# A helical minibinder against a SnoaL-like domain

The site chosen on this SnoaL-like domain-containing protein from Actinomycetes posed a problem of mixed chemistry. A helix and its neighbouring loops placed carboxylates, aromatic rings, small hydrophobic groups and exposed backbone close together. A binder had to cover the nonpolar surface while leaving the polar groups with partners, whether protein or water.

Target sequence: MSTDAVAVNDPMHEVLRRWQTAFDGHQADAMADLFTPDALFQGFGPETISGRDAVRGYYEAVPDYRRAHLGDVHGYRIGEHVAGGFADVTFRDPTGWEAPVHLSLVLQHEGGGWRIRQYHVSRIVTDH

Starting binder, 85 residues: SSEFVEEFRRDLRRELEEALELPPEEARREFKRIVDEYRQIIRDYIEELEENGEGGSEEGKEAVARLQEVRQRLIVRFLARLAQR

Folding the sequences together gives this model.
């Protein structure tokens, strides 16, 4: 497969498009379905949460007016069942609040498609 | 105002800590109620700022951001602690 140069059809882009659509639509059940049942999740806080139910709760609690803007995406595959990468994401509220992050994902193929096995964000710190 | 943010933090923390003492299924129902209540409190605050002509002010924007940050942090802590039970 000569897809090393074609990023639009890799697992990272596919999952992130679904993730962004569900996030912007505030579909907590759809967000949880993007994750494996045993996924590990670290958002902005120091705590790690795990499993679909906790992920659902996290996204239920996100402000319903918050939106995600995707920037650069860098993906990889390791065999047939593992993928992952980085994405630049900026969360924005209509109030003017922004949080640019580096999003790291590990993806697992589960027969019916790619799901998120591990999710981590780190805040991008700027001078201003 | 910073006094409102501190009261918000204190009240939300107390409610989540009380919910965490419930059996898991009841804790999750209480979580949903608390999440909805405190989302509405922030929405009401935003509407009040807009009615007073303060919706675009730097002070108003900072207060809303702080309320959302406080809310998010306490909720994530609750979810992590509930999963450990």

All structures and binding effects described here were computed predictions, not experimental observations.

The starting design met the target with its second and third helices. Phe31, Val35, Ile75, Val76 and Leu79 of the binder lay over the target's Gly57, Tyr58 and Ala61, while binder Arg43 and Arg77 formed salt bridges with target Asp64 and Glu47. Each trial introduced mutations into the template, meaning the best design up to that point, and was compared with it.

## The target helix and the loop preceding it

The first trial, F31Y, scored above the starting design. Phe31, on the binder's second helix, had rested against target Gly57. Tyrosine kept that contact and added a hydrogen bond to the Gly57 backbone. Glycine leaves its main chain unusually accessible, so a ring carrying a hydroxyl probably suited this spot by both covering it and bonding to it. The variant became the template.

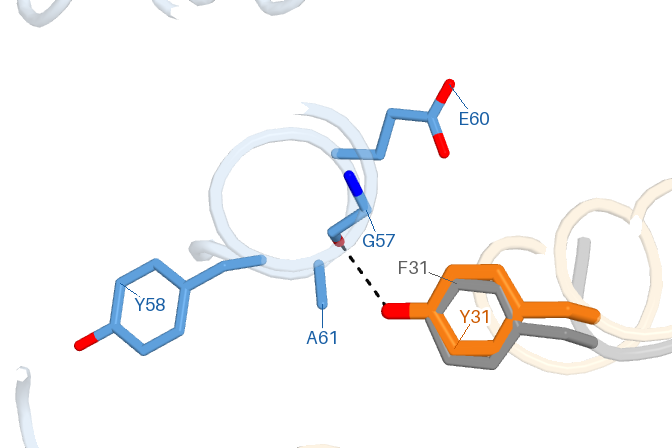
F31Y beside target Gly57, Tyr58, Glu60 and Ala61, with the old side chain in gray, the new one in orange and target residues in blue. Each close-up shows one of several predicted models, with close polar atoms joined by dashes; the text follows the consensus of the predictions, so the two can differ.

R28H and L79I, introduced together, were predicted to weaken binding greatly. On the second helix, Arg28 had formed a salt bridge with target Glu60, albeit near the like charge of target Arg56; histidine made no stable contact. On the third helix, Ile79 kept the leucine's contacts with target Ile49, Gly57 and Tyr58 and added Ala54. Its branching near the backbone may have fitted poorly, but the two mutations were not separated, and neither was kept.

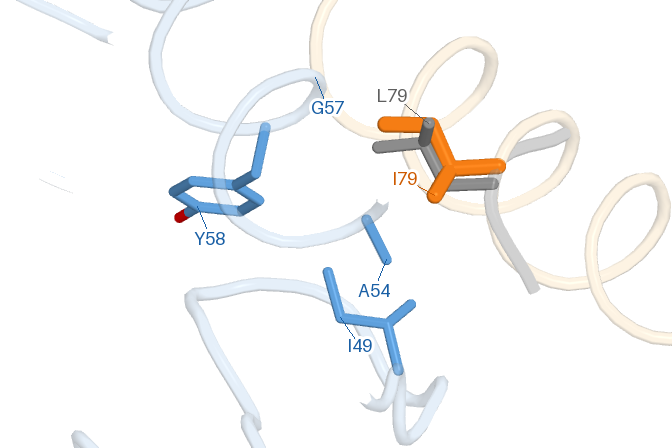
L79I with target Ile49, Ala54, Gly57 and Tyr58.

A83S left the score essentially unchanged. Near the end of the binder's third helix, alanine had made no lasting contact, and serine only grazed target Ile49, Ser50 and Ala54. A salt bridge also appeared between binder Arg28 and target Asp53, without evident benefit. The template retained alanine.

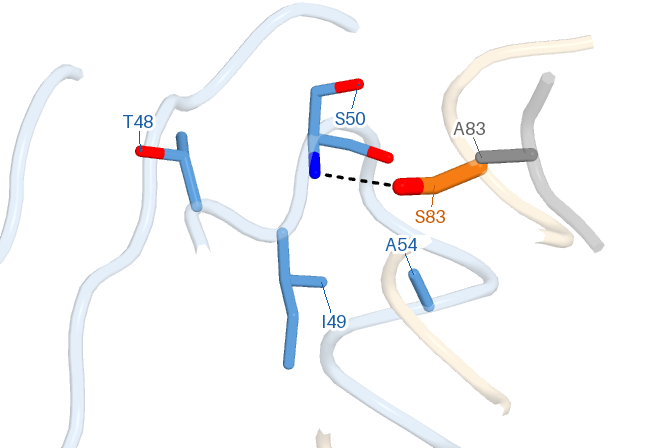
A83S near target Thr48, Ile49, Ser50 and Ala54.

With R71P and A80D in the third helix, the design was far inferior by the score. Arg71 had donated a hydrogen bond to the backbone of target Ala61, and Ala80 had sat against target Glu47. The variant could not be placed reliably on the target. Proline interrupts helical hydrogen bonding, and aspartate would have brought a negative charge up to a glutamate, so either could have been responsible. Both were discarded.

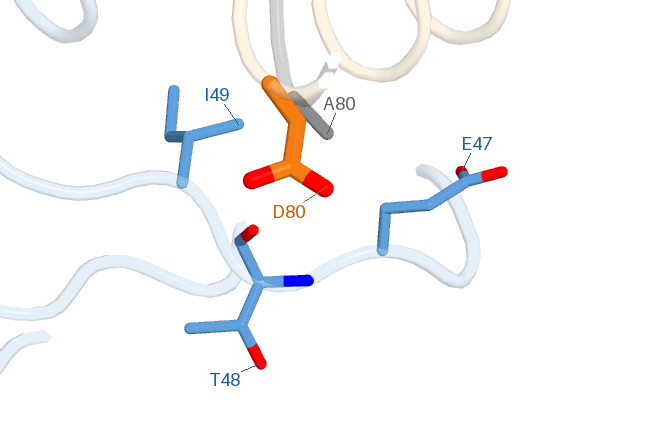
A80D, laid onto the earlier design's pose, with target Glu47, Thr48 and Ile49.

I75F was predicted to strengthen binding. Both side chains at this third-helix position lay against target Ala61, but the broad phenyl ring may have covered the small methyl group and its surroundings more completely. Elsewhere, binder Arg28 gained the salt bridge to target Asp53, and binder Ile46 lost a contact with target Thr95. The same bridge had accompanied A83S without effect, making packing the likelier explanation. Phe75 entered the template.

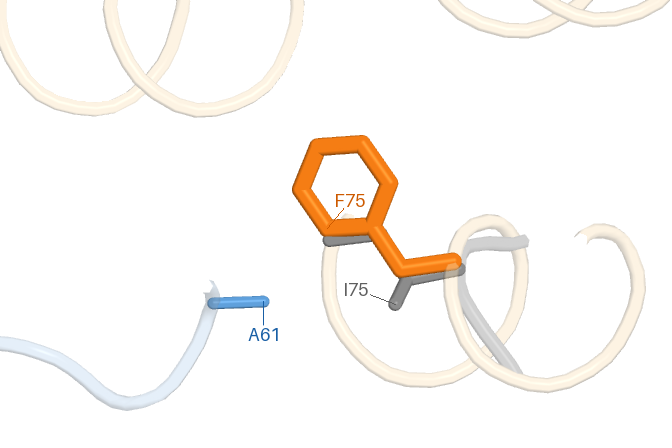
I75F against target Ala61.

## The surfaces around Thr95, Tyr65 and Tyr58

The K61N variant scored level with the template. Lys61, on the binder's third helix, had only brushed target Thr95, whereas asparagine settled against it and formed a hydrogen bond to its backbone. An exposed hydrogen bond largely replaces one with water, which may explain the lack of gain. The mutation was not adopted.

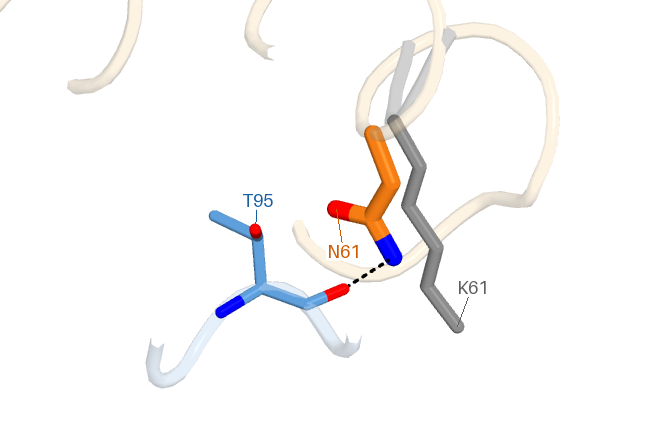
K61N beside target Thr95.

Combining I46V with L79M gave a design that scored far below the template. Ile46, on the binder's second helix, had leaned on target Tyr65, and Leu79 had covered target Ile49, Gly57 and Tyr58. No dependable binding geometry emerged for the variant. Both replacements were hydrophobic, but valine is shorter than isoleucine and methionine more flexible than leucine, suggesting that shape mattered at one or both positions. The template stayed as it was.

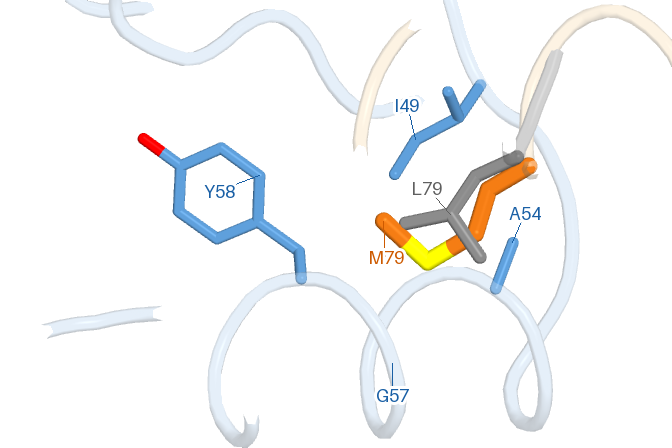
L79M with target Ile49, Ala54, Gly57 and Tyr58.

The pair Q72M and V76T, both in the third helix, was superior by the score. Gln72 had touched target Phe44 and hydrogen-bonded to target Tyr58. Methionine gave up those interactions and instead lay across Tyr58, Ala61 and Val62, a largely nonpolar patch. Val76 had been in firm contact with target Glu47 and Tyr58, while threonine met those residues and Ile49 only lightly. Binder Arg39 also gained a hydrogen bond to the backbone of target Val62. The methionine's wider packing was a plausible source of the gain, although neither mutation was tried alone. Both were carried forward.

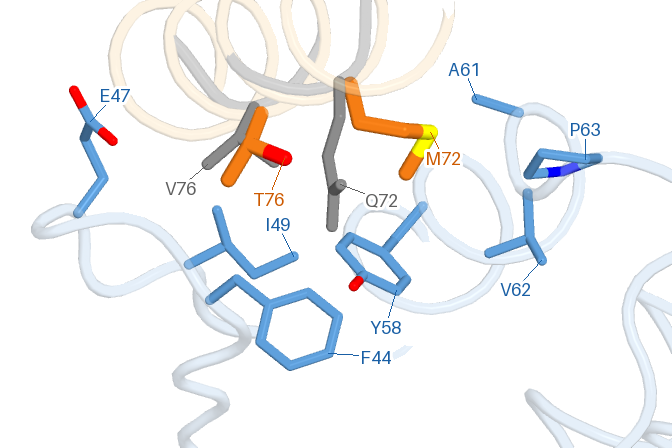
Q72M and V76T among target Phe44, Glu47, Ile49, Tyr58, Ala61, Val62 and Pro63.

For T76R with L79S, the prediction was much weaker binding, and the position of the binder became uncertain. Arginine put a long, charged side chain where threonine had just skimmed target Glu47, Ile49 and Tyr58. Serine removed most of the hydrocarbon with which Leu79 had covered target Ile49, Gly57 and Tyr58. Crowding, lost packing or both could have accounted for the result, and the pair was dropped.

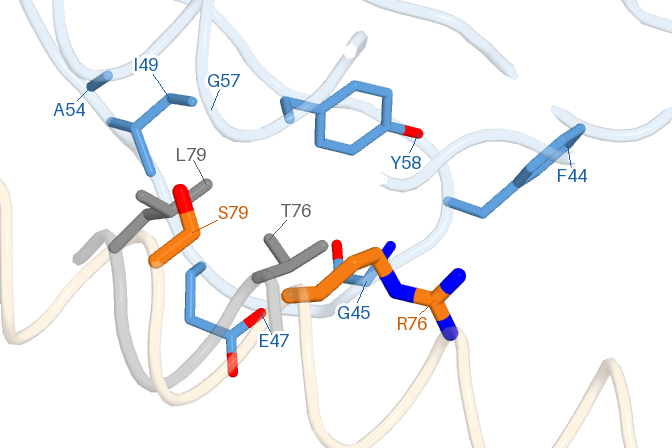
T76R and L79S with target Phe44, Gly45, Glu47, Ile49, Ala54, Gly57 and Tyr58.

I46P scored below the template. Isoleucine had supported the ring of target Tyr65, but proline held no persistent contact with the target. The loss of that hydrophobic contact, perhaps with distortion of the binder's second helix, offered a reasonable explanation. Ile46 was retained.

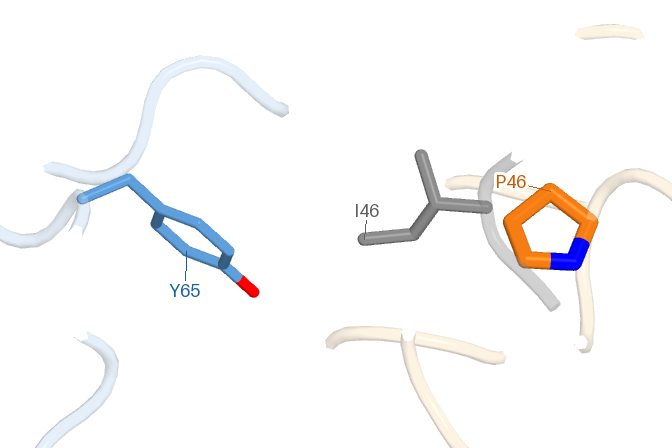
I46P near target Tyr65.

## The flanking loops and the acidic side of the helix

K61R and E69D, both in the third helix, made no appreciable difference to the score. Arginine extended the lysine's glancing contact with target Thr95 into packing against Thr95 and Gly96. Neither glutamate nor aspartate at binder position 69 engaged the target. Both mutations conserved charge, and neither was kept.

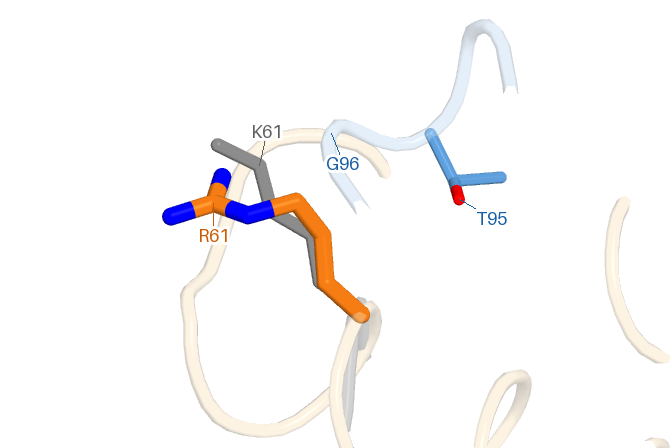
K61R with target Thr95 and Gly96.

R77I was neither superior nor inferior by the score. In the template, Arg77 of the third helix lay against target Glu47; isoleucine met target Pro46 instead. Binder Arg73 also reached Pro46, and binder Thr76 gained contacts with target Gly45 and Pro46. One set of loop contacts appeared to have been traded for another of similar value, and arginine remained.

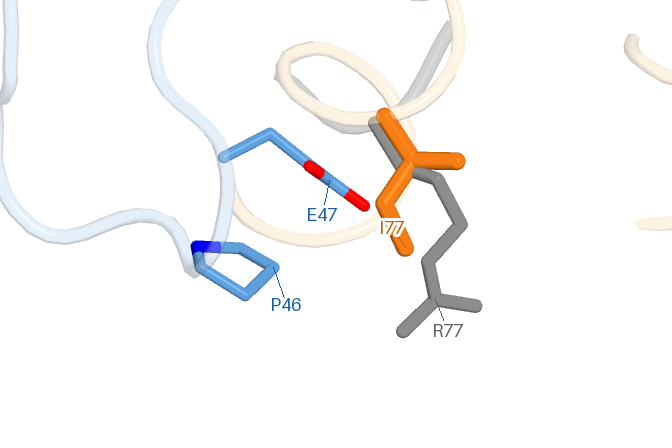
R77I beside target Pro46 and Glu47.

A83S, now applied to the updated template, again scored about the same. Binder Ala83 had been in faint contact with target Ser50, and serine added equally faint contacts with target Ile49 and Ala54. The position seemed too peripheral for a hydroxyl to matter, and the mutation was set aside.

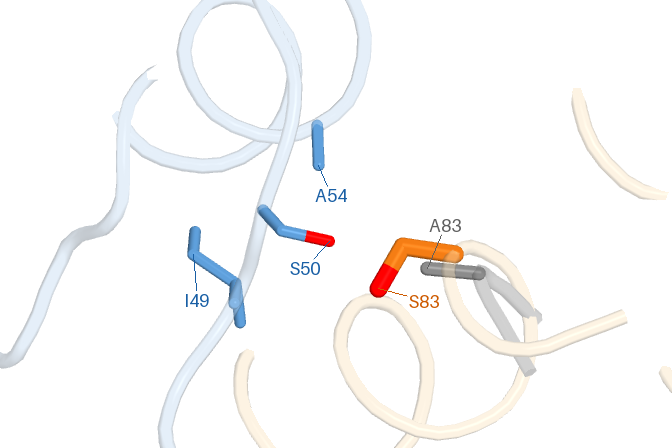
A83S with target Ile49, Ser50 and Ala54.

R28M was predicted to leave binding much as it was. Binder Arg28 had lain against target Asp53 and formed salt bridges with both Asp53 and Glu60, all of which methionine lost. Binder Lys32, one turn along the second helix, formed its own bridge to Glu60. That compensation, or the modest worth of solvent-exposed ion pairs, could explain the tolerance. The template kept Arg28.

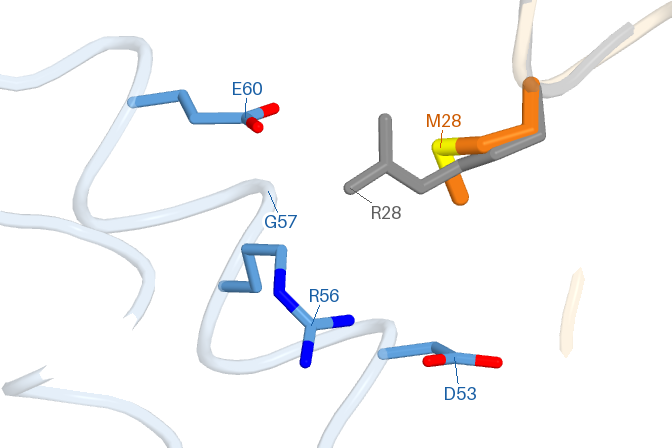
R28M near target Asp53, Arg56, Gly57 and Glu60.

The charge reversal R29E also scored on a par with the template. Neither side chain at this second-helix position made a sustained contact with the target, so the added negative charge was presumably too distant to be felt by its carboxylates. It was not carried forward.

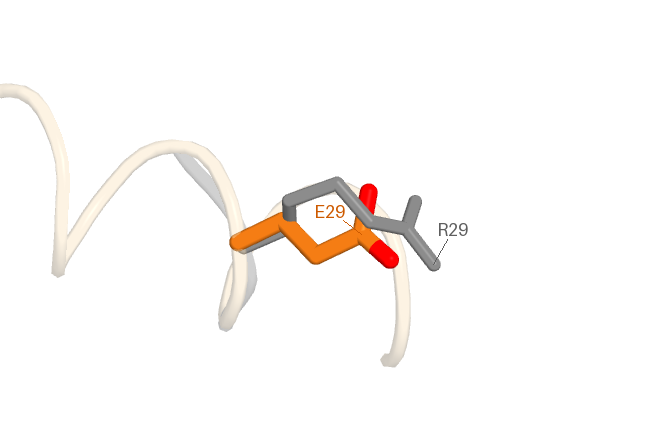
R29E, with no target residue close enough to be drawn.

L79E together with A80Y was greatly inferior by the score and yielded no trustworthy model of the complex. Glutamate would have put a carboxylate where binder Leu79 had shielded target Ile49, Gly57 and Tyr58. Tyrosine would have put a large ring where binder Ala80 had fitted against target Glu47. A buried charge and a steric clash were both credible causes, and neither mutation was retained.

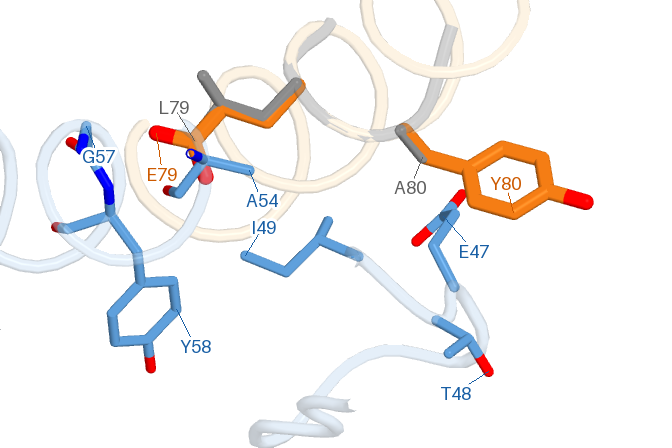
L79E and A80Y, laid onto the earlier design's pose, with target Glu47, Thr48, Ile49, Ala54, Gly57 and Tyr58.

K61R on its own did not noticeably move the score. As before, arginine rested on target Thr95 and Gly96, where the binder's lysine had scarcely reached Thr95. With lysine, asparagine and arginine all scoring alike, closer contact with this loop appeared to be worth little. Lysine stayed.

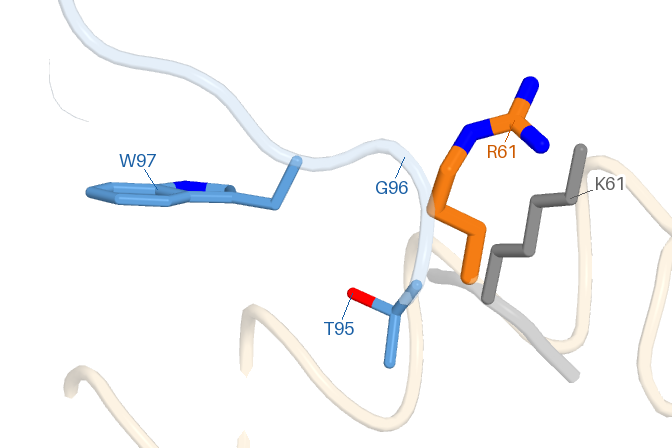
K61R beside target Thr95, Gly96 and Trp97.

V5I with R28L was predicted neither to strengthen nor to weaken binding. Position 5, on the binder's first helix, was out of contact with either side chain. Leu28 lost the salt bridges to target Asp53 and Glu60, while binder Arg73 and Leu79 picked up contacts with target Pro46 and Ala54, respectively. Neither mutation was adopted. The tolerance of both methionine and leucine at position 28 suggested that L79I had driven the earlier loss, although an effect specific to histidine could not be excluded.

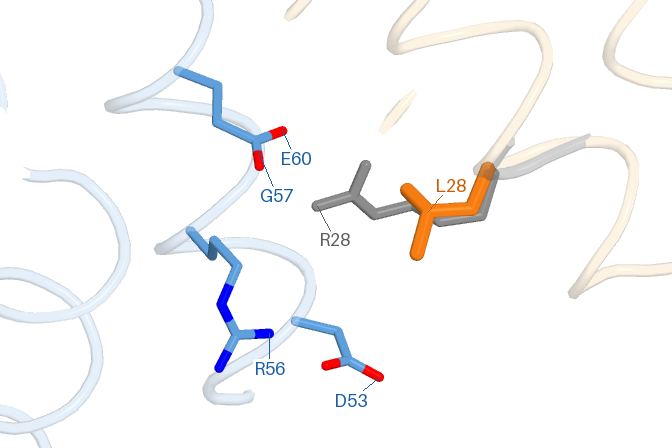
R28L near target Asp53, Arg56, Gly57 and Glu60.

## The assembled interface

The best design overall carried F31Y, I75F, Q72M and V76T. It scored far above the starting design, and its interface was predicted with confidence.

Final binder: SSEFVEEFRRDLRRELEEALELPPEEARREYKRIVDEYRQIIRDYIEELEENGEGGSEEGKEAVARLQEVRMRLFTRFLARLAQR

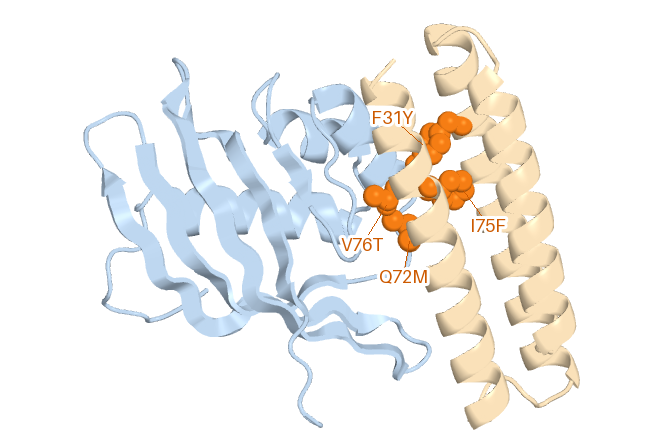
The final complex, with the target in pale blue, the binder in pale orange and side chains that differ from the start as orange spheres.

The predictions favored a binder that closely covered the target's Gly57, Tyr58, Ala61 and Val62. On the binder, this meant an aromatic ring with a hydroxyl at position 31 for the Gly57 backbone, an aromatic ring at 75 over Ala61, and a flexible nonpolar methionine at 72, assessed only alongside Thr76. Leucine at 79, reaching target Ile49, and isoleucine at 46, against target Tyr65, were best left in place. Every variant that replaced Leu79 scored far lower, though each also carried a second mutation.

Polar contacts surrounded this core. Binder Arg39 and Arg71 bonded to the target backbone from Glu60 to Val62, Arg43 paired with target Asp64, and Gln68 bonded to target Tyr65, but their individual contributions were not established. Binder positions 28, 29, 61, 77 and 83 tolerated substitutions without gain. The predictions argued against proline in the contacting helices and, less certainly because the mutations came in pairs, against any change of shape or polarity at 79, arginine at 76, and acidic or bulky residues at 80 beside the target's Glu47.